The target was the bacterial XisI protein.

Target sequence: MDRIAKYREIVQKVVREYATHKPYHGQIDIGTIIDSERDRYLVLQVGWDEVRRVHGCTVHIDIISDKVWIQYDGSSYPVAEALMEAGIPREDIVLGFHPENLRQYTGFAVS

Starting minibinder sequence: MSLEELIKEAEEKLKKNPSEAYYIEAFYKIANEAIENITDKELIEKAIKILVKIYDKLKQLNKGFSDSEDGAMMMRFLEELDKKLNQ

None of these binders was made or tested, and all structures and binding effects were computed rather than measured.

## Trial 1: Val52Ile

Val52, on the binder's third helix, only grazed target His98, Tyr105 and Thr106. Under Val52Ile, predicted affinity moved upward, and the swap was carried forward. Isoleucine rested against target Tyr105 and Thr106, so its extra carbon probably closed a small gap.

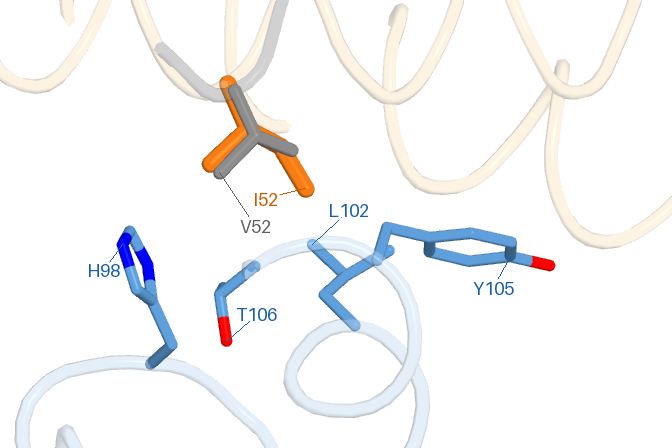
Val52Ile is shown with the old side chain in gray, the new one in orange, and target His98, Leu102, Tyr105 and Thr106 in blue. These views use one predicted model apiece and draw its polar contacts as dashes; the discussion ignores those that don't recur across predictions.

## Trial 2: Ile48Val + Leu78Met

Binder Ile48, on the third helix, touched target Tyr105, while Leu78, on the fourth, touched target Leu102. According to the structural model, Ile48Val + Leu78Met left binding about the same, and neither swap was kept. Both new residues retained those partners, and binder Ile52 gained contact with target His98. The pair seemed to offer an equivalent nonpolar surface.

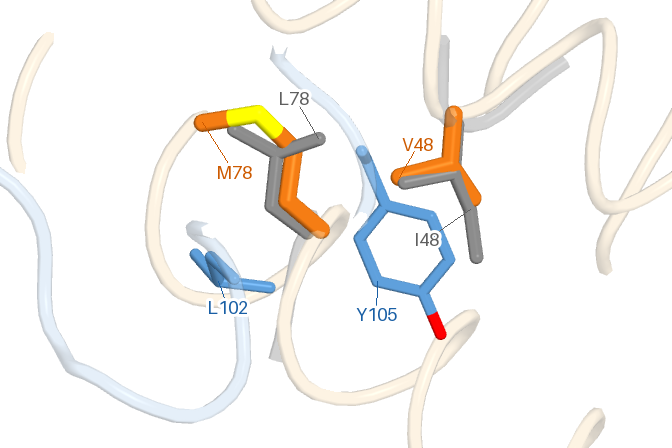
Ile48Val + Leu78Met is shown with target Leu102 and Tyr105.

## Trial 3: Asp56Trp + Lys63Asn

Asp56, on the binder's third helix, hydrogen-bonded to target His98, and Lys63, in a binder loop, brushed target Gly74, Ser75 and Ser76. With Asp56Trp + Lys63Asn, modelled binding appeared greatly diminished, and the pair was dropped.

Tryptophan lay against target Ala80, Leu95, Phe97 and Phe108 but made no bond to His98, while asparagine only skimmed Gly74. The added nonpolar contact probably could not replace the lost polar one, although the two swaps were not separated.

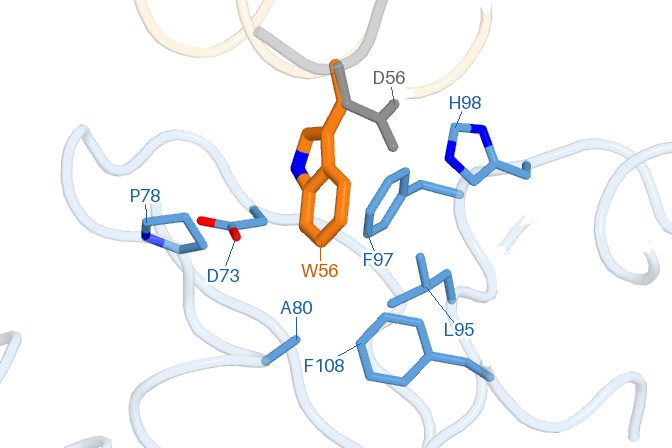
Asp56Trp is shown with target residues including Ala80, Leu95, Phe97, His98 and Phe108.

## Trial 4: Asp82Thr

Asp82, on the binder's fourth helix, hydrogen-bonded to target Asn101 and Tyr105 and leaned on Leu102 and Tyr105. The Asp82Thr variant showed sharply reduced predicted binding and was discarded. Threonine still bonded to target Asn101 and touched Tyr105, but lost the Tyr105 bond and the Leu102 contact. A lone hydroxyl apparently could not bridge partners as the carboxylate had.

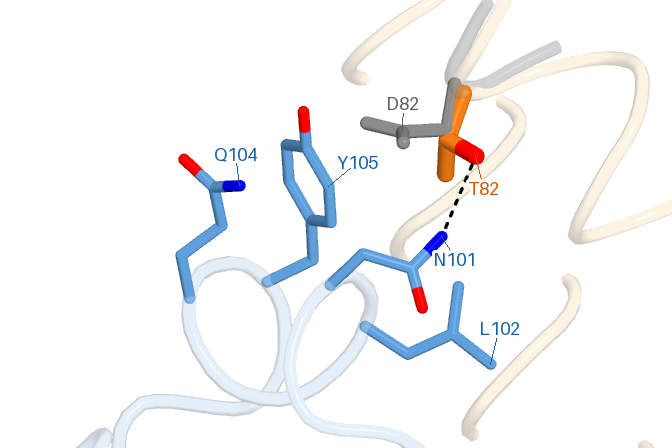
Asp82Thr is shown with target Asn101, Leu102, Gln104 and Tyr105.

## Trial 5: Gln60His + Leu85His

Binder Gln60, on the third helix, met target Pro78, and Leu85, on the fourth, met target Tyr105. Carrying Gln60His + Leu85His, the modelled complex appeared more stable than that of the best design so far, and both swaps were kept.

Binder His60 lay against target Asp73 and Pro78 and hydrogen-bonded to the Ser75 backbone. Binder His85 kept the contact with target Tyr105 and added a hydrogen bond to it, while binder Lys59 now reached target Phe97. Histidine offers both a flat ring and polar nitrogens, which may have suited either site, but neither swap could be credited alone.

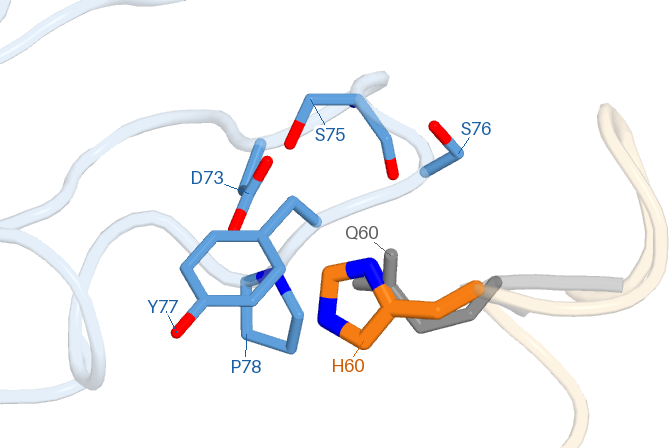
Gln60His is shown with target Asp73, Ser75, Ser76, Tyr77 and Pro78.

## Trial 6: Ile48Arg + His60Met

Binder Ile48 touched target Tyr105, and binder His60 engaged target Asp73, Pro78 and the Ser75 backbone. Under Ile48Arg + His60Met, predicted affinity fell steeply, and the pair was rejected. The binder could not be placed reliably, so no contacts explained the result. A long charged chain at 48 and the loss of histidine's hydrogen bond were both plausible causes.

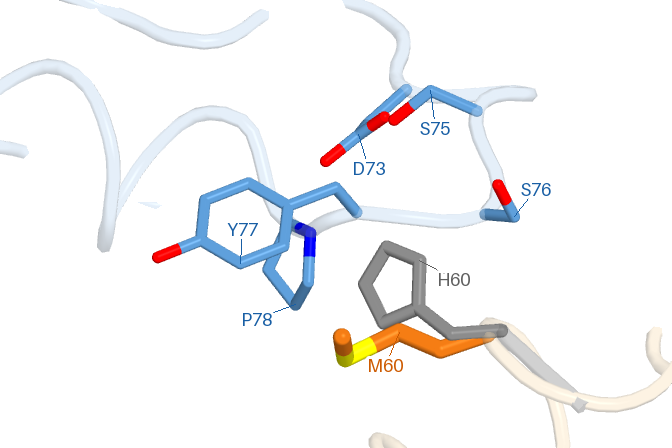
His60Met is overlaid on the earlier design's pose, with target Asp73, Ser75, Ser76, Tyr77 and Pro78.

## Trial 7: Glu79Gln

Glu79, on the binder's fourth helix, hydrogen-bonded to target Asn101 and touched Leu102. According to the structural model, Glu79Gln left binding essentially unaffected, and glutamate stayed. Glutamine made both interactions, suggesting that the negative charge was dispensable here.

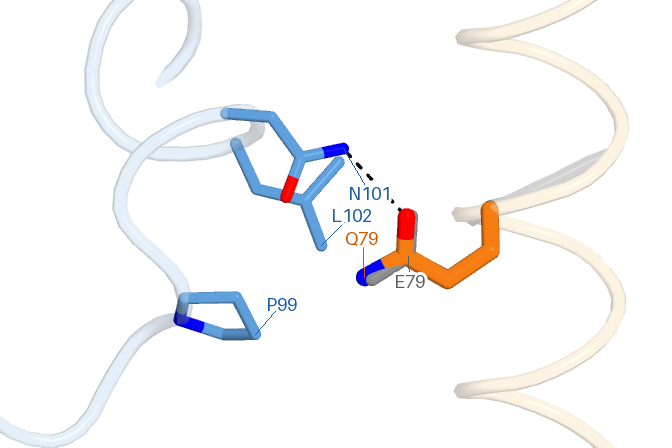
Glu79Gln is shown with target Pro99, Asn101 and Leu102.

## Trial 8: Asp56Thr

This swap replaced the binder aspartate that hydrogen-bonded to target His98. In the presence of Asp56Thr, computed binding appeared diminished, and aspartate was retained. Threonine also bonded to target His98 and added contact with Phe97, so the contacts alone did not explain the decline. A carboxylate may simply have been the stronger partner for that histidine.

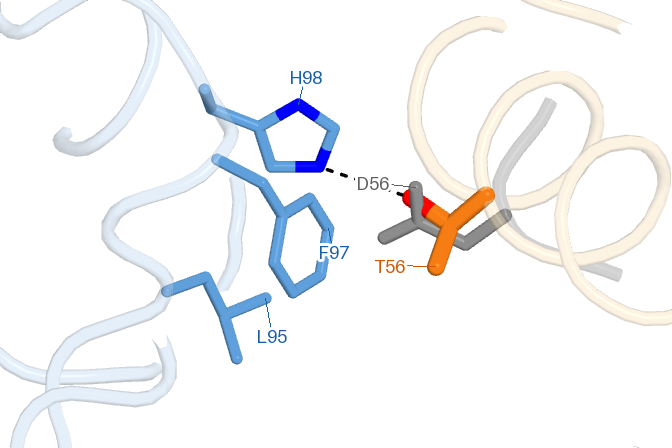
Asp56Thr is shown with target Leu95, Phe97 and His98.

## Trial 9: Ile48Lys

Binder Ile48 presented a branched, nonpolar surface to target Tyr105. The Ile48Lys variant showed much weaker predicted binding and was set aside.

Lysine touched target Tyr105 and hydrogen-bonded to it, while binder His85 lost its own bond to that tyrosine and binder Glu79 gained contact with target Pro99. Lysine may have displaced a better partner, and partly burying its charge could have added a cost.

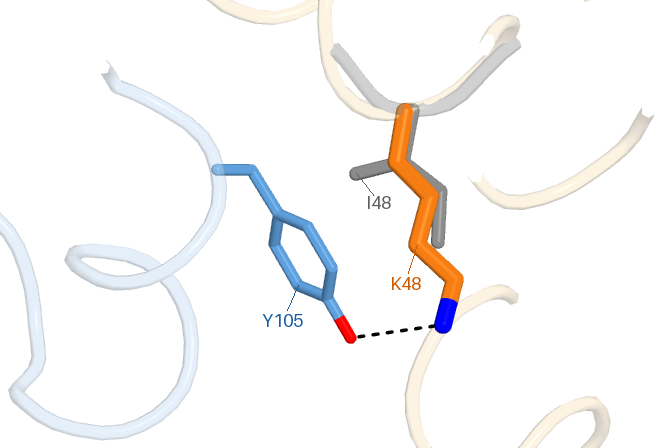
Ile48Lys is shown with target Tyr105.

## Trial 10: Ile48Val

This swap shortened binder Ile48, beside target Tyr105, by one carbon. Carrying Ile48Val, the modelled complex appeared about as stable as that of the best design so far, which stayed unchanged. Valine still reached the tyrosine, so isoleucine's extra carbon seemed to contribute little.

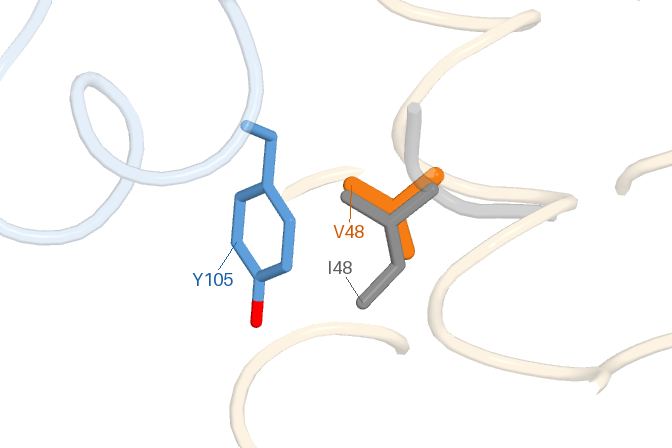
Ile48Val is shown with target Tyr105.

## Trial 11: Lys49Trp + Leu78Phe

Lys49, on the binder's third helix, lay against target Tyr105, and binder Leu78 against target Leu102. According to the structural model, Lys49Trp + Leu78Phe greatly decreased binding, and neither swap was kept.

Tryptophan spread across target Tyr105, Thr106 and Gly107, and phenylalanine still met Leu102. However, binder Glu79 lost its bond to target Asn101, and binder Asp82 lost contact with target Leu102. One or both bulky rings may have nudged the fourth helix out of place.

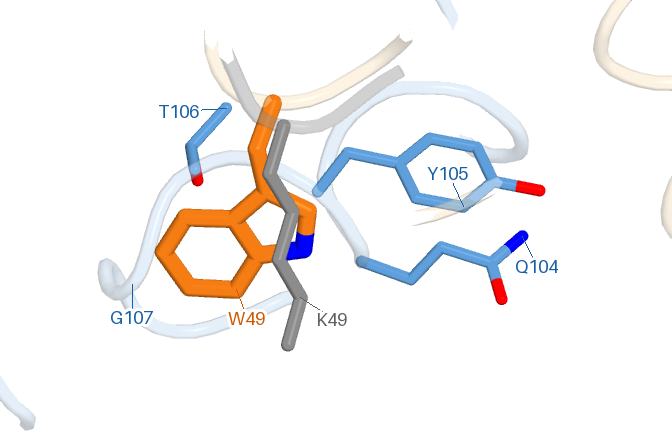
Lys49Trp is shown with target Gln104, Tyr105, Thr106 and Gly107.

## Trial 12: Ile52Phe + His60Phe

Binder Ile52 sat against target His98, Tyr105 and Thr106, while binder His60 touched target Asp73 and Pro78 and bonded to the Ser75 backbone. With Ile52Phe + His60Phe, predicted binding appeared severely diminished, and the pair was dropped.

Binder Phe52 kept target His98 and Tyr105 but traded Thr106 for Leu102. Binder Phe60 kept target Asp73 and Pro78 without the backbone bond. Crowding at 52 and the missing bond at 60 could both have contributed.

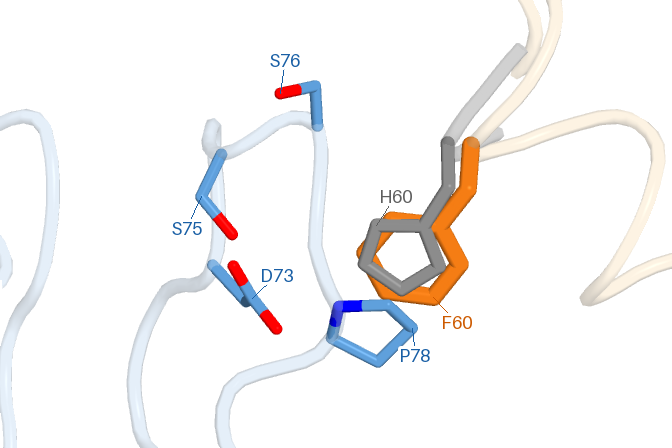
His60Phe is shown with target Asp73, Ser75, Ser76 and Pro78.

## Trial 13: Lys49Met

Binder Lys49 flanked target Tyr105. Under Lys49Met, predicted affinity hardly moved, and lysine stayed. Methionine made the same contact, suggesting that the tyrosine used lysine's hydrocarbon stem and had little need of its charge.

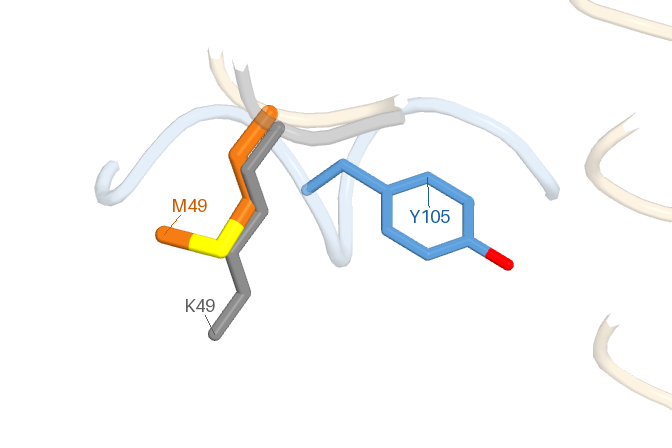
Lys49Met is shown with target Tyr105.

## Trial 14: Ile48Arg + Lys59Arg

On the binder's third helix, Ile48 touched target Tyr105 and Lys59 touched target Phe97. According to the structural model, Ile48Arg + Lys59Arg sharply decreased binding, and the pair was discarded. The predicted arrangement was too uncertain to read contacts from. Arginine at 48 was the likelier cause, given Trial 6 and the effect of lysine there, but it was never tried alone.

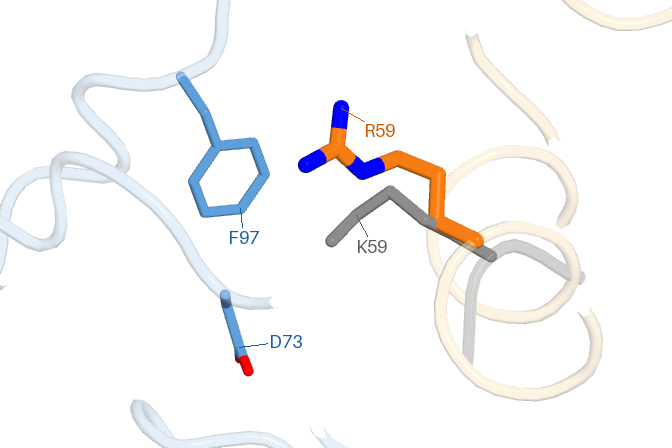
Lys59Arg is shown with target Asp73 and Phe97.

## Trial 15: Glu79Val

Binder Glu79 bonded to target Asn101 and rested on Leu102. In the presence of Glu79Val, computed binding appeared diminished, and the swap was not kept. Valine made no consistent contact with the target. Since glutamine had been tolerated, this position probably needed reach and a polar tip.

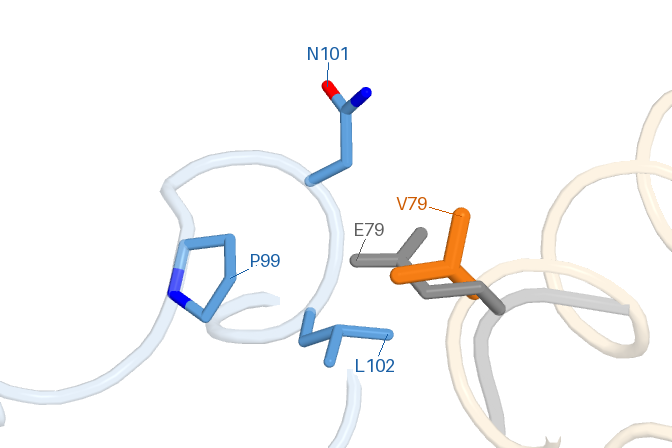
Glu79Val is shown with target Pro99, Asn101 and Leu102.

## Trial 16: His60Phe

Binder His60, which met target Asp73 and Pro78 and bonded to the Ser75 backbone, was now changed alone. The His60Phe variant showed reduced predicted binding, and histidine stayed.

Phenylalanine touched the same target residues but could not form the hydrogen bond, and binder Lys59 lost contact with target Phe97. Histidine's polarity therefore seemed to matter. The decline was smaller than in Trial 12, implying that Ile52Phe had added harm there.

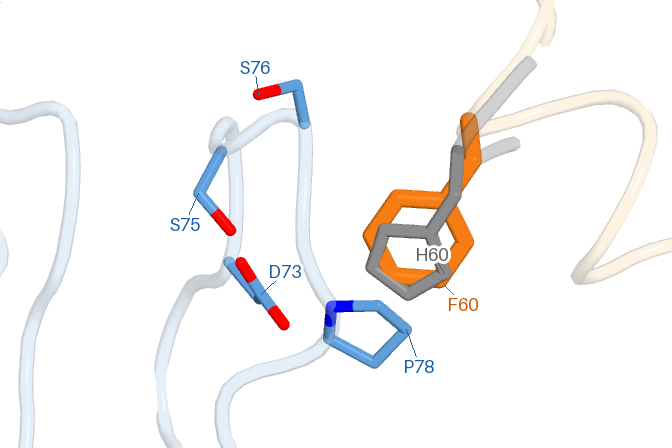
His60Phe is shown beside target Asp73, Ser75, Ser76 and Pro78.

## Trial 17: Ile48Ala

This swap cut the side chain of binder Ile48, against target Tyr105, to a methyl group. Carrying Ile48Ala, the modelled complex appeared more stable than that of the best design so far, and the swap was kept.

Alanine still touched target Tyr105, and binder Asp82 gained a hydrogen bond to target Gln104. Removing bulk may have let this target helix settle more closely, whereas the smaller trim to valine had apparently been insufficient.

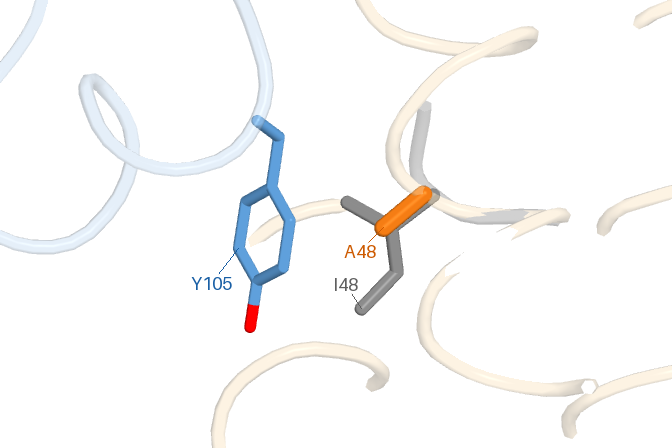
Ile48Ala is shown with target Tyr105.

## The resulting design and its interface

The best design overall carried Ile48Ala + Val52Ile + Gln60His + Leu85His. It was predicted to bind far better than the starting design, and its interface was modelled with confidence.

Final sequence: MSLEELIKEAEEKLKKNPSEAYYIEAFYKIANEAIENITDKELIEKAAKILIKIYDKLKHLNKGFSDSEDGAMMMRFLEELDKKHNQ

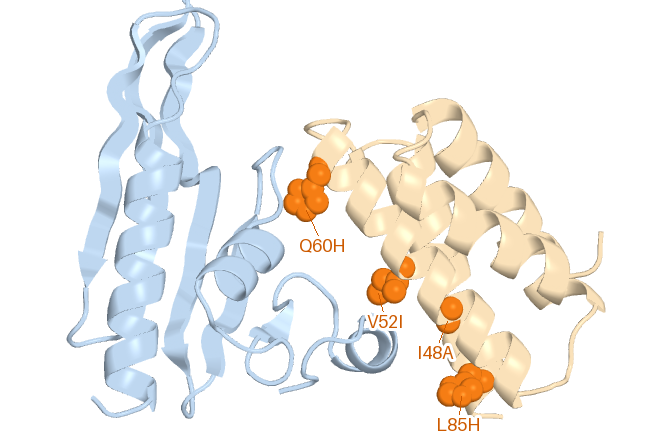
The whole final complex is shown with the target in pale blue, the binder in pale orange, and the side chains changed from the start as orange spheres.

The predictions favored a binder whose third and fourth helices enclosed target Tyr105 and Leu102 without crowding them. Around the tyrosine, they preferred a small nonpolar residue at binder position 48 and a medium aliphatic one, isoleucine, at 52. Lysine or methionine served at 49, and binder Glu45 and His85 also lined the site, though the histidine's benefit was never isolated. Binder Met75 and Leu78 supplied nonpolar cover for target Leu102.

The favored polar contacts were specific: aspartate at binder position 56 for target His98, histidine at 60 for the target Ser75 backbone, glutamate or glutamine at 79 for target Asn101, and aspartate at 82 for target Asn101, Gln104 and Tyr105.

The predictions argued against long, positively charged side chains at binder position 48, threonine at 56 or 82, valine at 79 and phenylalanine at 60. Large aromatics at 49, 52, 56 and 78 also fared poorly, although each was tried only in a pair. Variants that touched more of the target while giving up an existing hydrogen bond were consistently predicted to bind less well.